Student: The binder covers a largely helical surface, mixing aromatic and charged side chains, on a DUF4145 domain-containing protein from the Parcubacteria group.

The target is: MKDKNNKNKKEKKILSQIKLKYFTVPKNGQDNFICFQCKKRSTKIGSGNMRVSPPEIRCEDCAIKNYAVEEGLDSLSVAASRRRRIFDISYLFQEMVIDRILKEEDKTYKNLSGEEYERAIEIASEMWNDNRVISKEEKWYIEETPSQKEIEEVFNEILDGIFLHRVEVLK

The starting minibinder is: MTIEELIEELEELKEELENGEKDVDDGIEELSVLLKEISKHIGAEDYKAINYKHSRAKYIFDEEEKVDTVIDTIEEAIEVLEKLL

This is the structural model for those sequences.
């Protein structure tokens, strides 16, 4: 006799802890959610807008398809690869935010706990989302394939504006 | 959770993924909860590396590559935790 009921119970406990502490989403693995777009039941979250109530959660298939349609792509594999590149670019921005926060607090990664880093990455993720209109020039990031140094120069200009203003206000 | 309990949970999750008994996206979500607990025990350098691999996994289109990446992430987490024992 398989032990699936105990595994499902364990998964519900884990998801409940996430919901209480981090964000409110459908219970993954135990509850299907209804994709906001295709209206089909899914367990695979592809994208979500957590800034509205209720959250607009789309399945992975819809997220990839939407991107393919928006970019005029015939290949879902290409669409998925481009979404991955956008994620990598967003993660670079978030790391640059964290580096600036650490510099201002006179800290290094050696003096930082995993929990403190987790909190810092959450802040950086929020800054990325708040500044997506500035970084929504996906055509430049995707089609012209700038070097990481070129991307960093653009991000440094954005962050200089944000952090310089913040320091002046505190003084 | 204790470090030993976290390692046991990670090994169970790894086995379920290797055997095809658990959908990889469900595994990613379970790993995210475990990583929150793991962050309490390890430093930022180790956590950053593990968190990046985990955060990127959902954007992998090829399912075999996605499963391999999640399994690699779990193995790295176990290795880091075992150093604390």
């Amino acid at each position: 006799m398989k032990d699936k009921n105990n595994k499902n119970k364990k998964e519900k406990k884990i998801l409940s802890q996430i919901k209480l502490k981090y964000f409110t989403v459908p219970k993954n693995g135990q509850d299907n959610f209804i994709c906001f777009q295709c209206k089909k039941r899914s367990t695979k979250i592809g994208s979500g807008n957590m800034r509205v109530s209720p959250p607009e959660i789309r399945c992975e298939d819809c997220a990839i398809k939407n991107y393919a349609v928006e970019e005029g792509l015939d290949s879902l594999s290409v669409a998925a690869s481009r979404r991955r590149r956008i994620f990598d670019i967003s993660y670079l921005f978030q790391e640059m935010v964290i580096d600036r926060i650490l510099k201002e607090e006179d800290k290094t990664y050696k003096n930082l706990s995993g929990e403190e880093y987790e909190r810092a990455i959450e802040i950086a993720s929020e800054m990325w989302n708040d500044n997506r209109v500035i970084s929504k020039e996906e055509k430049w990031y995707i089609e012209e394939t700038p070097s990481q140094k070129e991307i960093e120069e653009v991000f440094n200009e954005i962050l200089d504006g944000i952090f310089l203003h913040r320091v002046e206000v505190l003084k | 959770m204790t470090i030993e309990e976290l390692i046991e949970e990670l090994e169970e999750l790894k086995e379920e993924l290797e055997n095809g008994e658990k959908d990889v996206d469900d595994g990613i979500e379970e790993l995210s909860v475990l990583l929150k607990e793991i962050s309490k025990h390890i430093g930022a350098e180790d956590y950053k590396a593990i968190n990046y691999k985990h955060s990127r996994a959902k954007y992998i289109f090829d399912e075999e590559e996605k499963v391999d990446t999640v399994i690699d992430t779990i193995e790295e987490a176990i290795e880091v935790l075992e150093k604390l024992l």

What holds them together?

Tutor: Every structure and binding verdict here is computed, not measured. The binder's third helix lies across target F87, Y91, Y109 and Y117, while binder S39, I42 and A44 hydrogen-bond to the target's backbone. Each round is compared with the baseline, the best design so far.

Student: Should I expect E29P with K48M to boost binding?

Tutor: No, expect little change, so the baseline stays. M48 still rests against target Y109 and Y117 but loses lysine's salt bridge to E95. The pose shifts, P29 meets target F23, and binder E12 pairs with target K12, perhaps offsetting that loss.

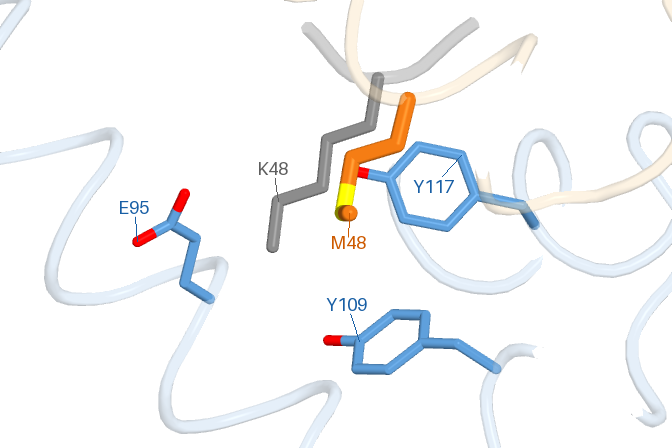
K48M, with the old side chain gray, the new one orange, and target E95, Y109 and Y117 blue. Here and below, any dashes link polar atoms that lie close in one sampled model; some don't hold up in repeat predictions, and the text doesn't count them.

Student: After E12D, K36D and F61Q, does binding go down?

Tutor: Yes, predicted binding falls steeply, with no reliable placement of the binder. In the baseline, E12 grazes target K10, K36 pairs with target E118 and E122, and F61 touches target I64 and A80. Charge repulsion and lost nonpolar contact are both plausible causes.

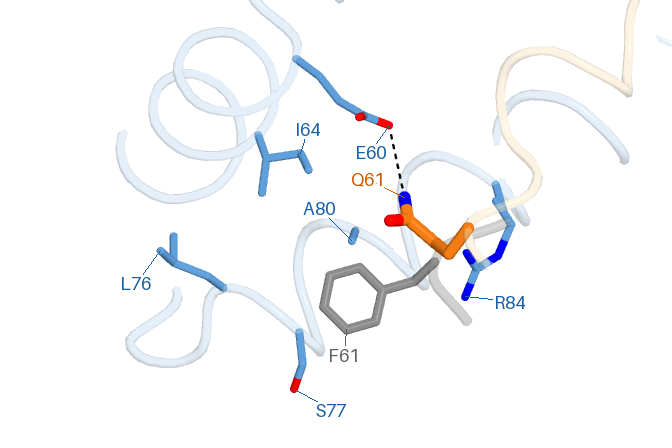
F61Q beside target I64, A80 and R84.

Student: What consequence do D26N and I42N have?

Tutor: Modelled binding weakens, and the pose becomes uncertain. D26 has no stable partner, and I42 bonds to target G114 through backbone atoms that asparagine also has, so these contacts don't explain the loss.

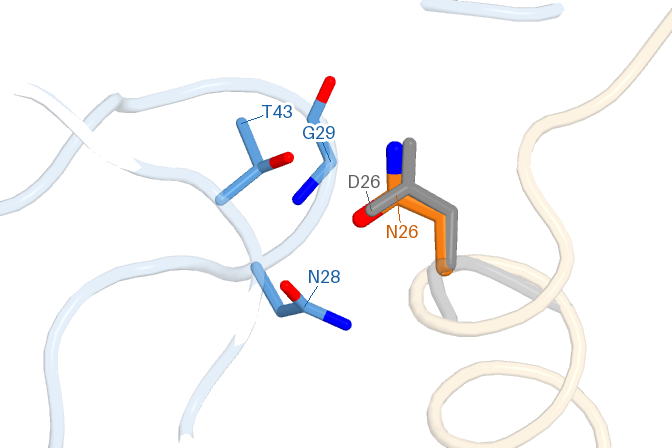
D26N overlaid on the earlier pose, with target N28, G29 and T43.

Student: Is the binder worse than the baseline after Y52L?

Tutor: Yes, it is predicted to bind far worse, without a dependable pose. Y52 hydrogen-bonds to target D88 and leans on target Y91. Leucine has neither hydroxyl nor ring, suggesting that hydrophobicity alone is insufficient here.

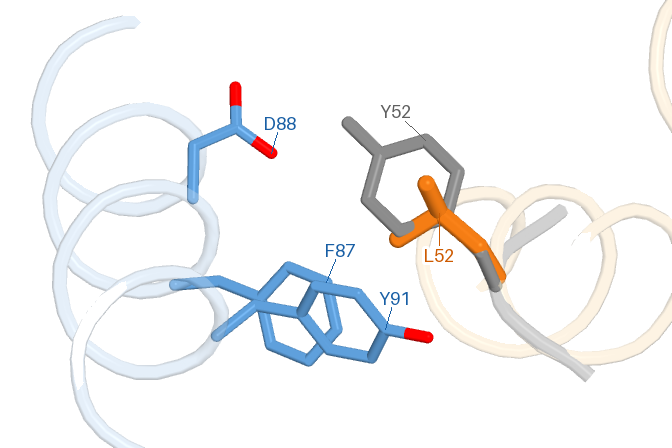
Y52L beside target F87, D88 and Y91.

Student: Do D25M, R56N and Y59W strengthen the binder's hold?

Tutor: No, the computed hold is much weaker and its geometry unclear. Methionine cannot keep D25's salt bridge to target K44. R56 and Y59 both contact target F87, and Y59 also meets target R83 and R84, so several disruptions could contribute.

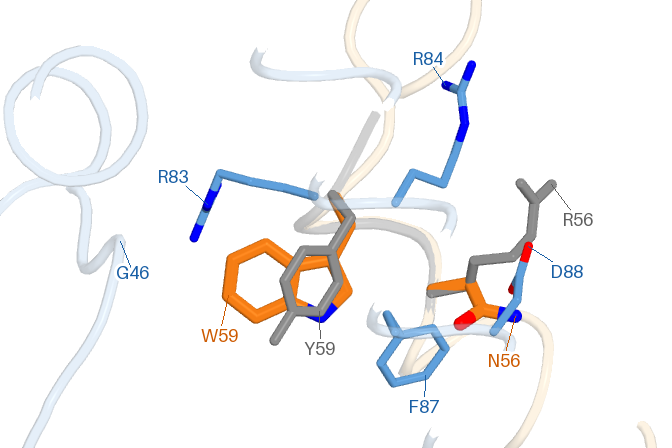
Y59W and R56N overlaid on the earlier pose, with target R83, R84 and F87.

Student: What's the binding outcome of A44T?

Tutor: A large predicted reduction, with no trustworthy pose. A44 nestles against target L112 and Y117 and bonds to the L112 backbone. Branched threonine probably crowds that close approach.

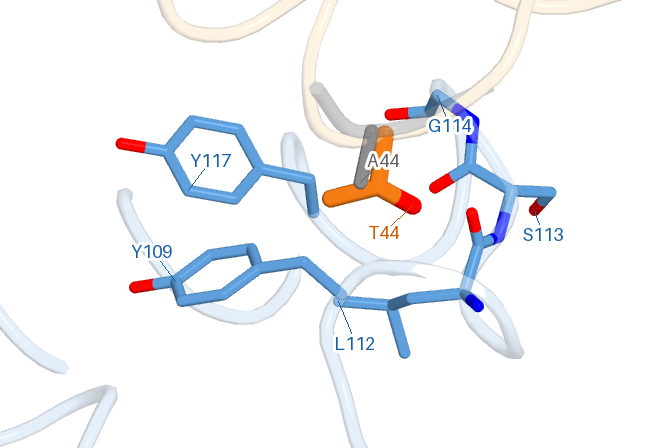
A44T overlaid on the earlier pose, with target Y109, L112 and Y117.

Student: Should I expect a boost from I60Y?

Tutor: Yes, a large boost is predicted, making this the baseline. I60 only brushes target R84, and Y60 has no lasting contact, so direct packing doesn't explain it. The binder shifts, bringing Y59 onto target I86 and F61 onto target R83. Y52 loses its bond to target D88, but R56 escapes the like charge of target R84. This repositioning may account for the gain.

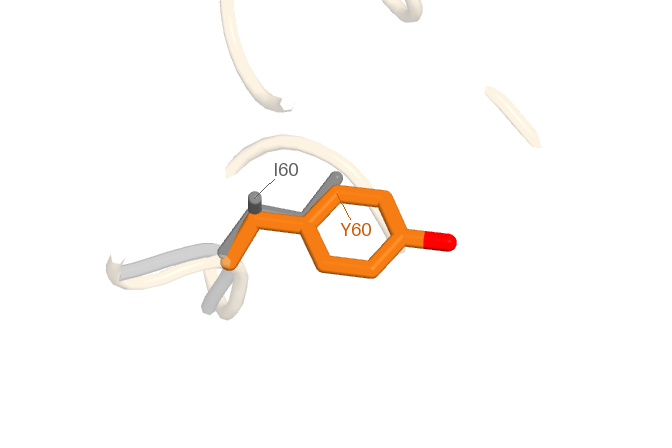
I60Y, with the old binder overlaid on the new pose.

Student: Does binding drop after S39K, Y59W and F61Q?

Tutor: Yes, it drops sharply in the prediction, leaving the pose unresolved. Small S39 sits against target G114, where lysine may not fit. The other swaps alter the rings touching target I86, F87 and R83, so no single cause stands out.

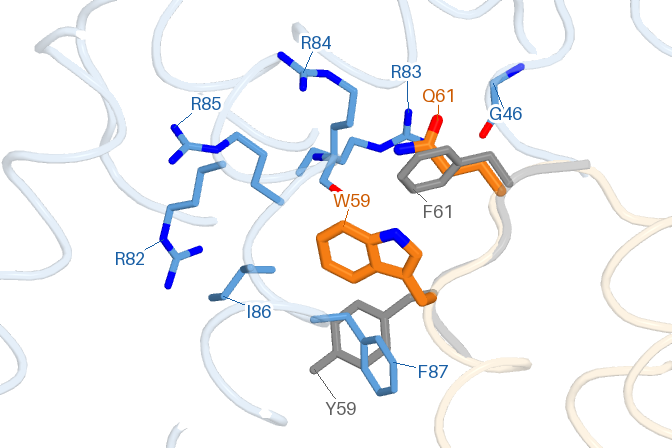
Y59W and F61Q overlaid on the earlier pose, with target R83, I86 and F87.

Student: What does V67A do to binding?

Tutor: Predicted binding becomes much weaker. Neither side chain steadily touches the target, yet the binder moves, losing contact between Y59 and target I86 and between F61 and target R83. Valine may support the binder's own fold.

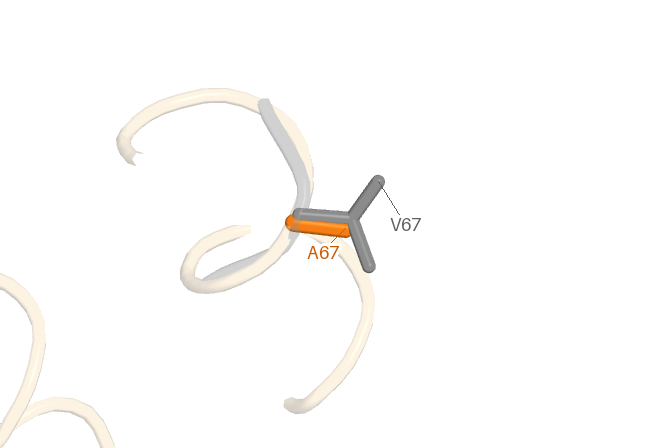
V67A, with the old binder overlaid on the new pose.

Student: Does E21D make a worse binder than the baseline?

Tutor: No, it is expected to bind about the same, and the swap isn't kept. This loop position stays acidic, with no regular target partner before or after.

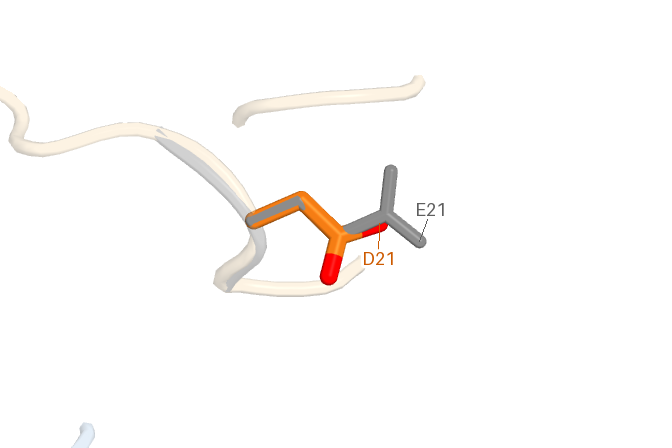
E21D, with the old binder overlaid on the new pose.

Student: Does R56Q strengthen the hold?

Tutor: No, modelled binding gets weaker. Arginine lies against target F87, whereas glutamine only skims it, and binder F61 leaves target R83. A long, positive side chain may suit that aromatic ring better.

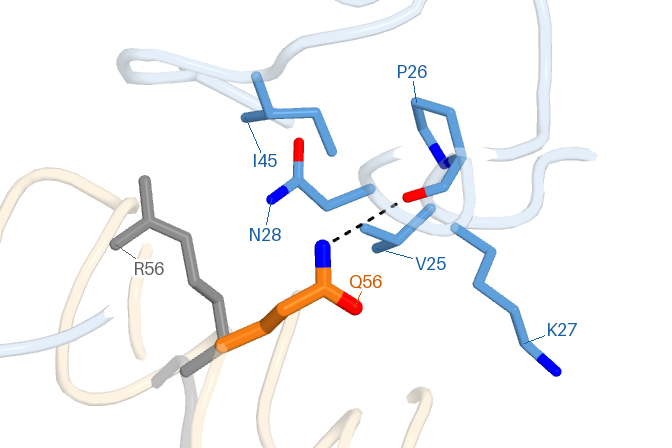
R56Q, with the old binder overlaid on the new pose and target V25, K27, N28 and I45.

Student: What's the outcome of Y52W with Y59I?

Tutor: A large reduction in predicted binding, with no settled pose. Y52 covers target F87 and Y91, and Y59 covers target I86 and F87. Enlarging one ring or removing the other could spoil that fit.

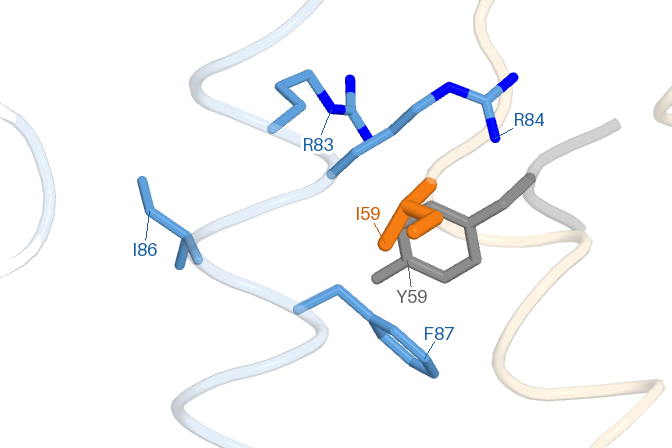
Y59I beside target R83, I86 and F87.

Student: Should G20W, D26V and E64D boost binding?

Tutor: No, expect a steep decline and an uncertain placement. G20 has no consistent partner, while D26 and E64 merely graze target R51 and K27, respectively. These contacts explain little, though replacing a flexible glycine might strain the binder's loop.

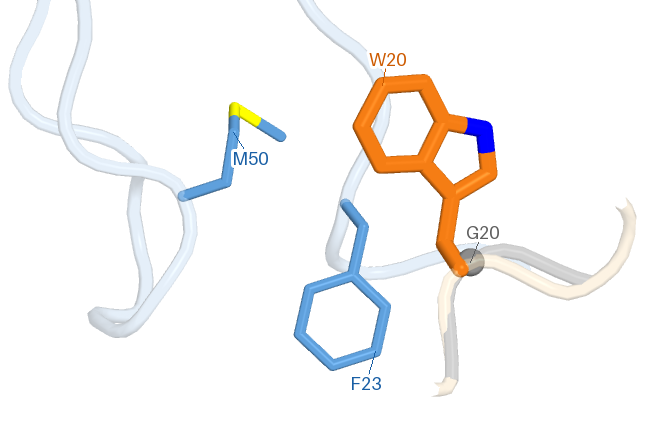
G20W overlaid on the earlier pose, with target F23 and M50.

Student: Does binding go down with S55G?

Tutor: Yes, computed binding falls. Glycine keeps little of serine's contact with target F87 and may loosen the helix. Binder Y60 gains contacts with target R84, F87 and D88, but binder Y59 slips off target I86.

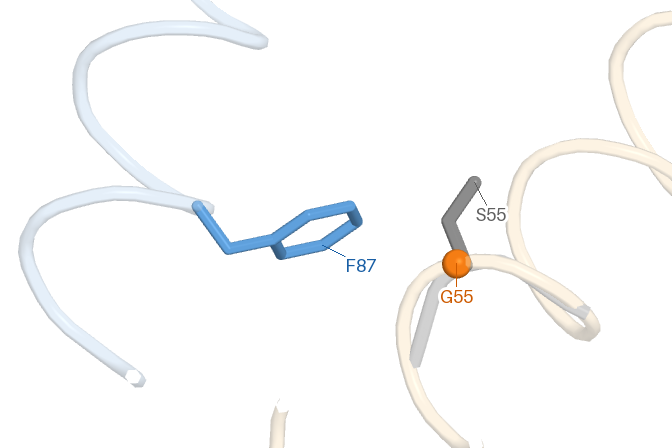
S55G beside target F87, with the old binder overlaid on the new pose.

Student: What consequence does E21D with E63I have?

Tutor: Predicted binding becomes stronger, and both swaps enter the baseline. E63 touches target V25, while I63, in a shifted pose, also reaches target M50. D21 still has no steady partner and changes little alone, so isoleucine meeting this nonpolar patch is the likelier cause.

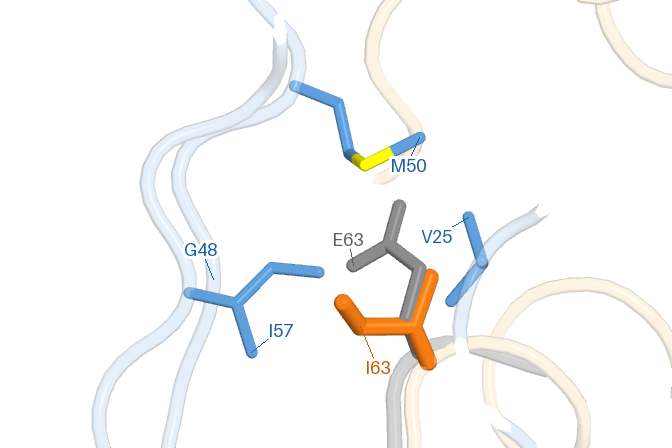
E63I beside target V25, G48, M50 and I57.

Student: Is the binder worse after S55Y and R56Y?

Tutor: Yes, far worse in the prediction. Both positions still touch target F87, but binder D23 loses its salt bridge to target R51, and binder D62 leaves target N28. The bulky rings may push the binder out of position.

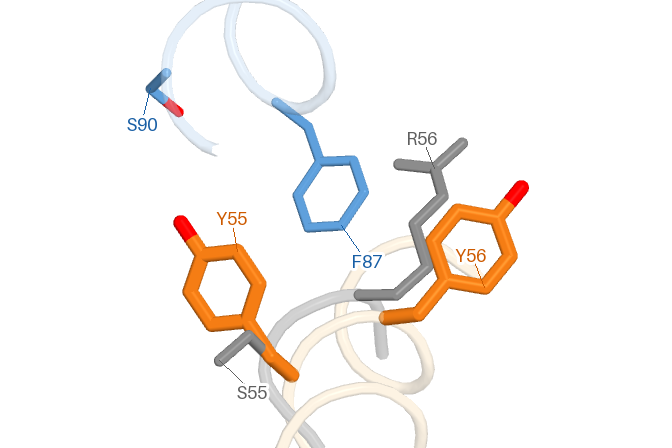
S55Y and R56Y beside target F87 and S90.

Student: Do E16L, R56K and Y60I strengthen the hold?

Tutor: Yes, modelled binding strengthens, and all are kept. K56 preserves arginine's charge and contact with target F87. Positions 16 and 60 lack stable target contacts before and after, while binder I63 gains target I45. This round cannot separate the swaps' contributions.

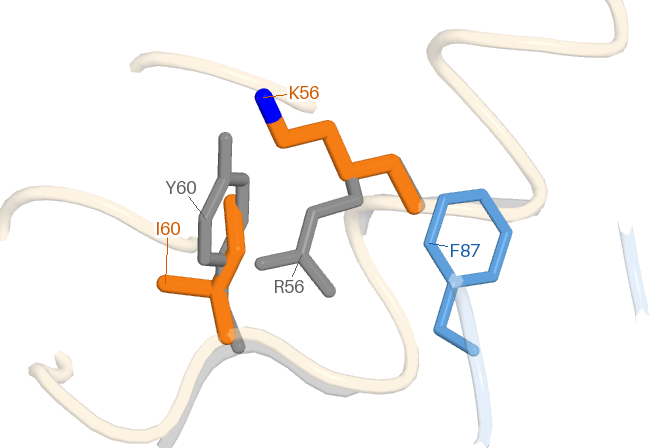
R56K and Y60I, with target F87.

Student: Which design comes out best?

Tutor: The one carrying E16L, E21D, R56K and E63I, with position 60 back to isoleucine. It is predicted to bind far better than the start, with a confidently modelled interface.

Its sequence is: MTIEELIEELEELKELLENGDKDVDDGIEELSVLLKEISKHIGAEDYKAINYKHSKAKYIFDIEEKVDTVIDTIEEAIEVLEKLL

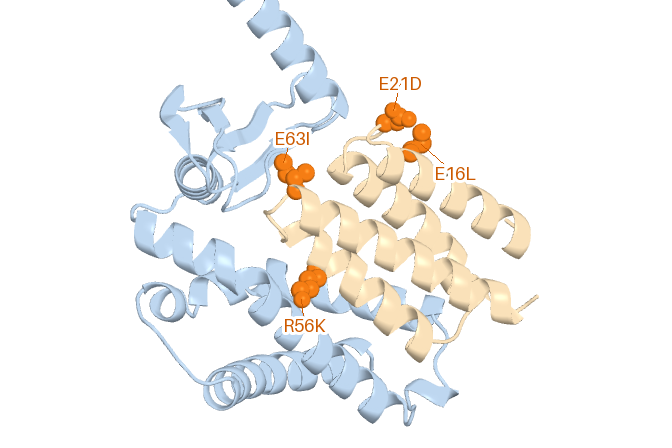
The final complex, with the target pale blue, the binder pale orange, and side chains that differ from the start as orange spheres.

Student: What does this target want from a binder?

Tutor: The predictions favor surrounding target F87 with tyrosines at binder positions 52 and 59, serine at 55, and a long, positive side chain at 56. Around target Y117, they favor small A44, alongside aromatic Y47 and K48, which pairs with target E95. Nonpolar I63 appears to suit target V25 and I45, while the binder's acidic D26 and E64 pair with target R51 and K27.

They disfavor threonine at binder position 44, leucine at 52, glycine at 55 and glutamine at 56. Evidence against an acid at 36, paired tyrosines at 55 and 56, or replacing Y59 or F61 comes only from combined swaps. They also favor keeping binder V67, which seems to matter without steadily touching the target.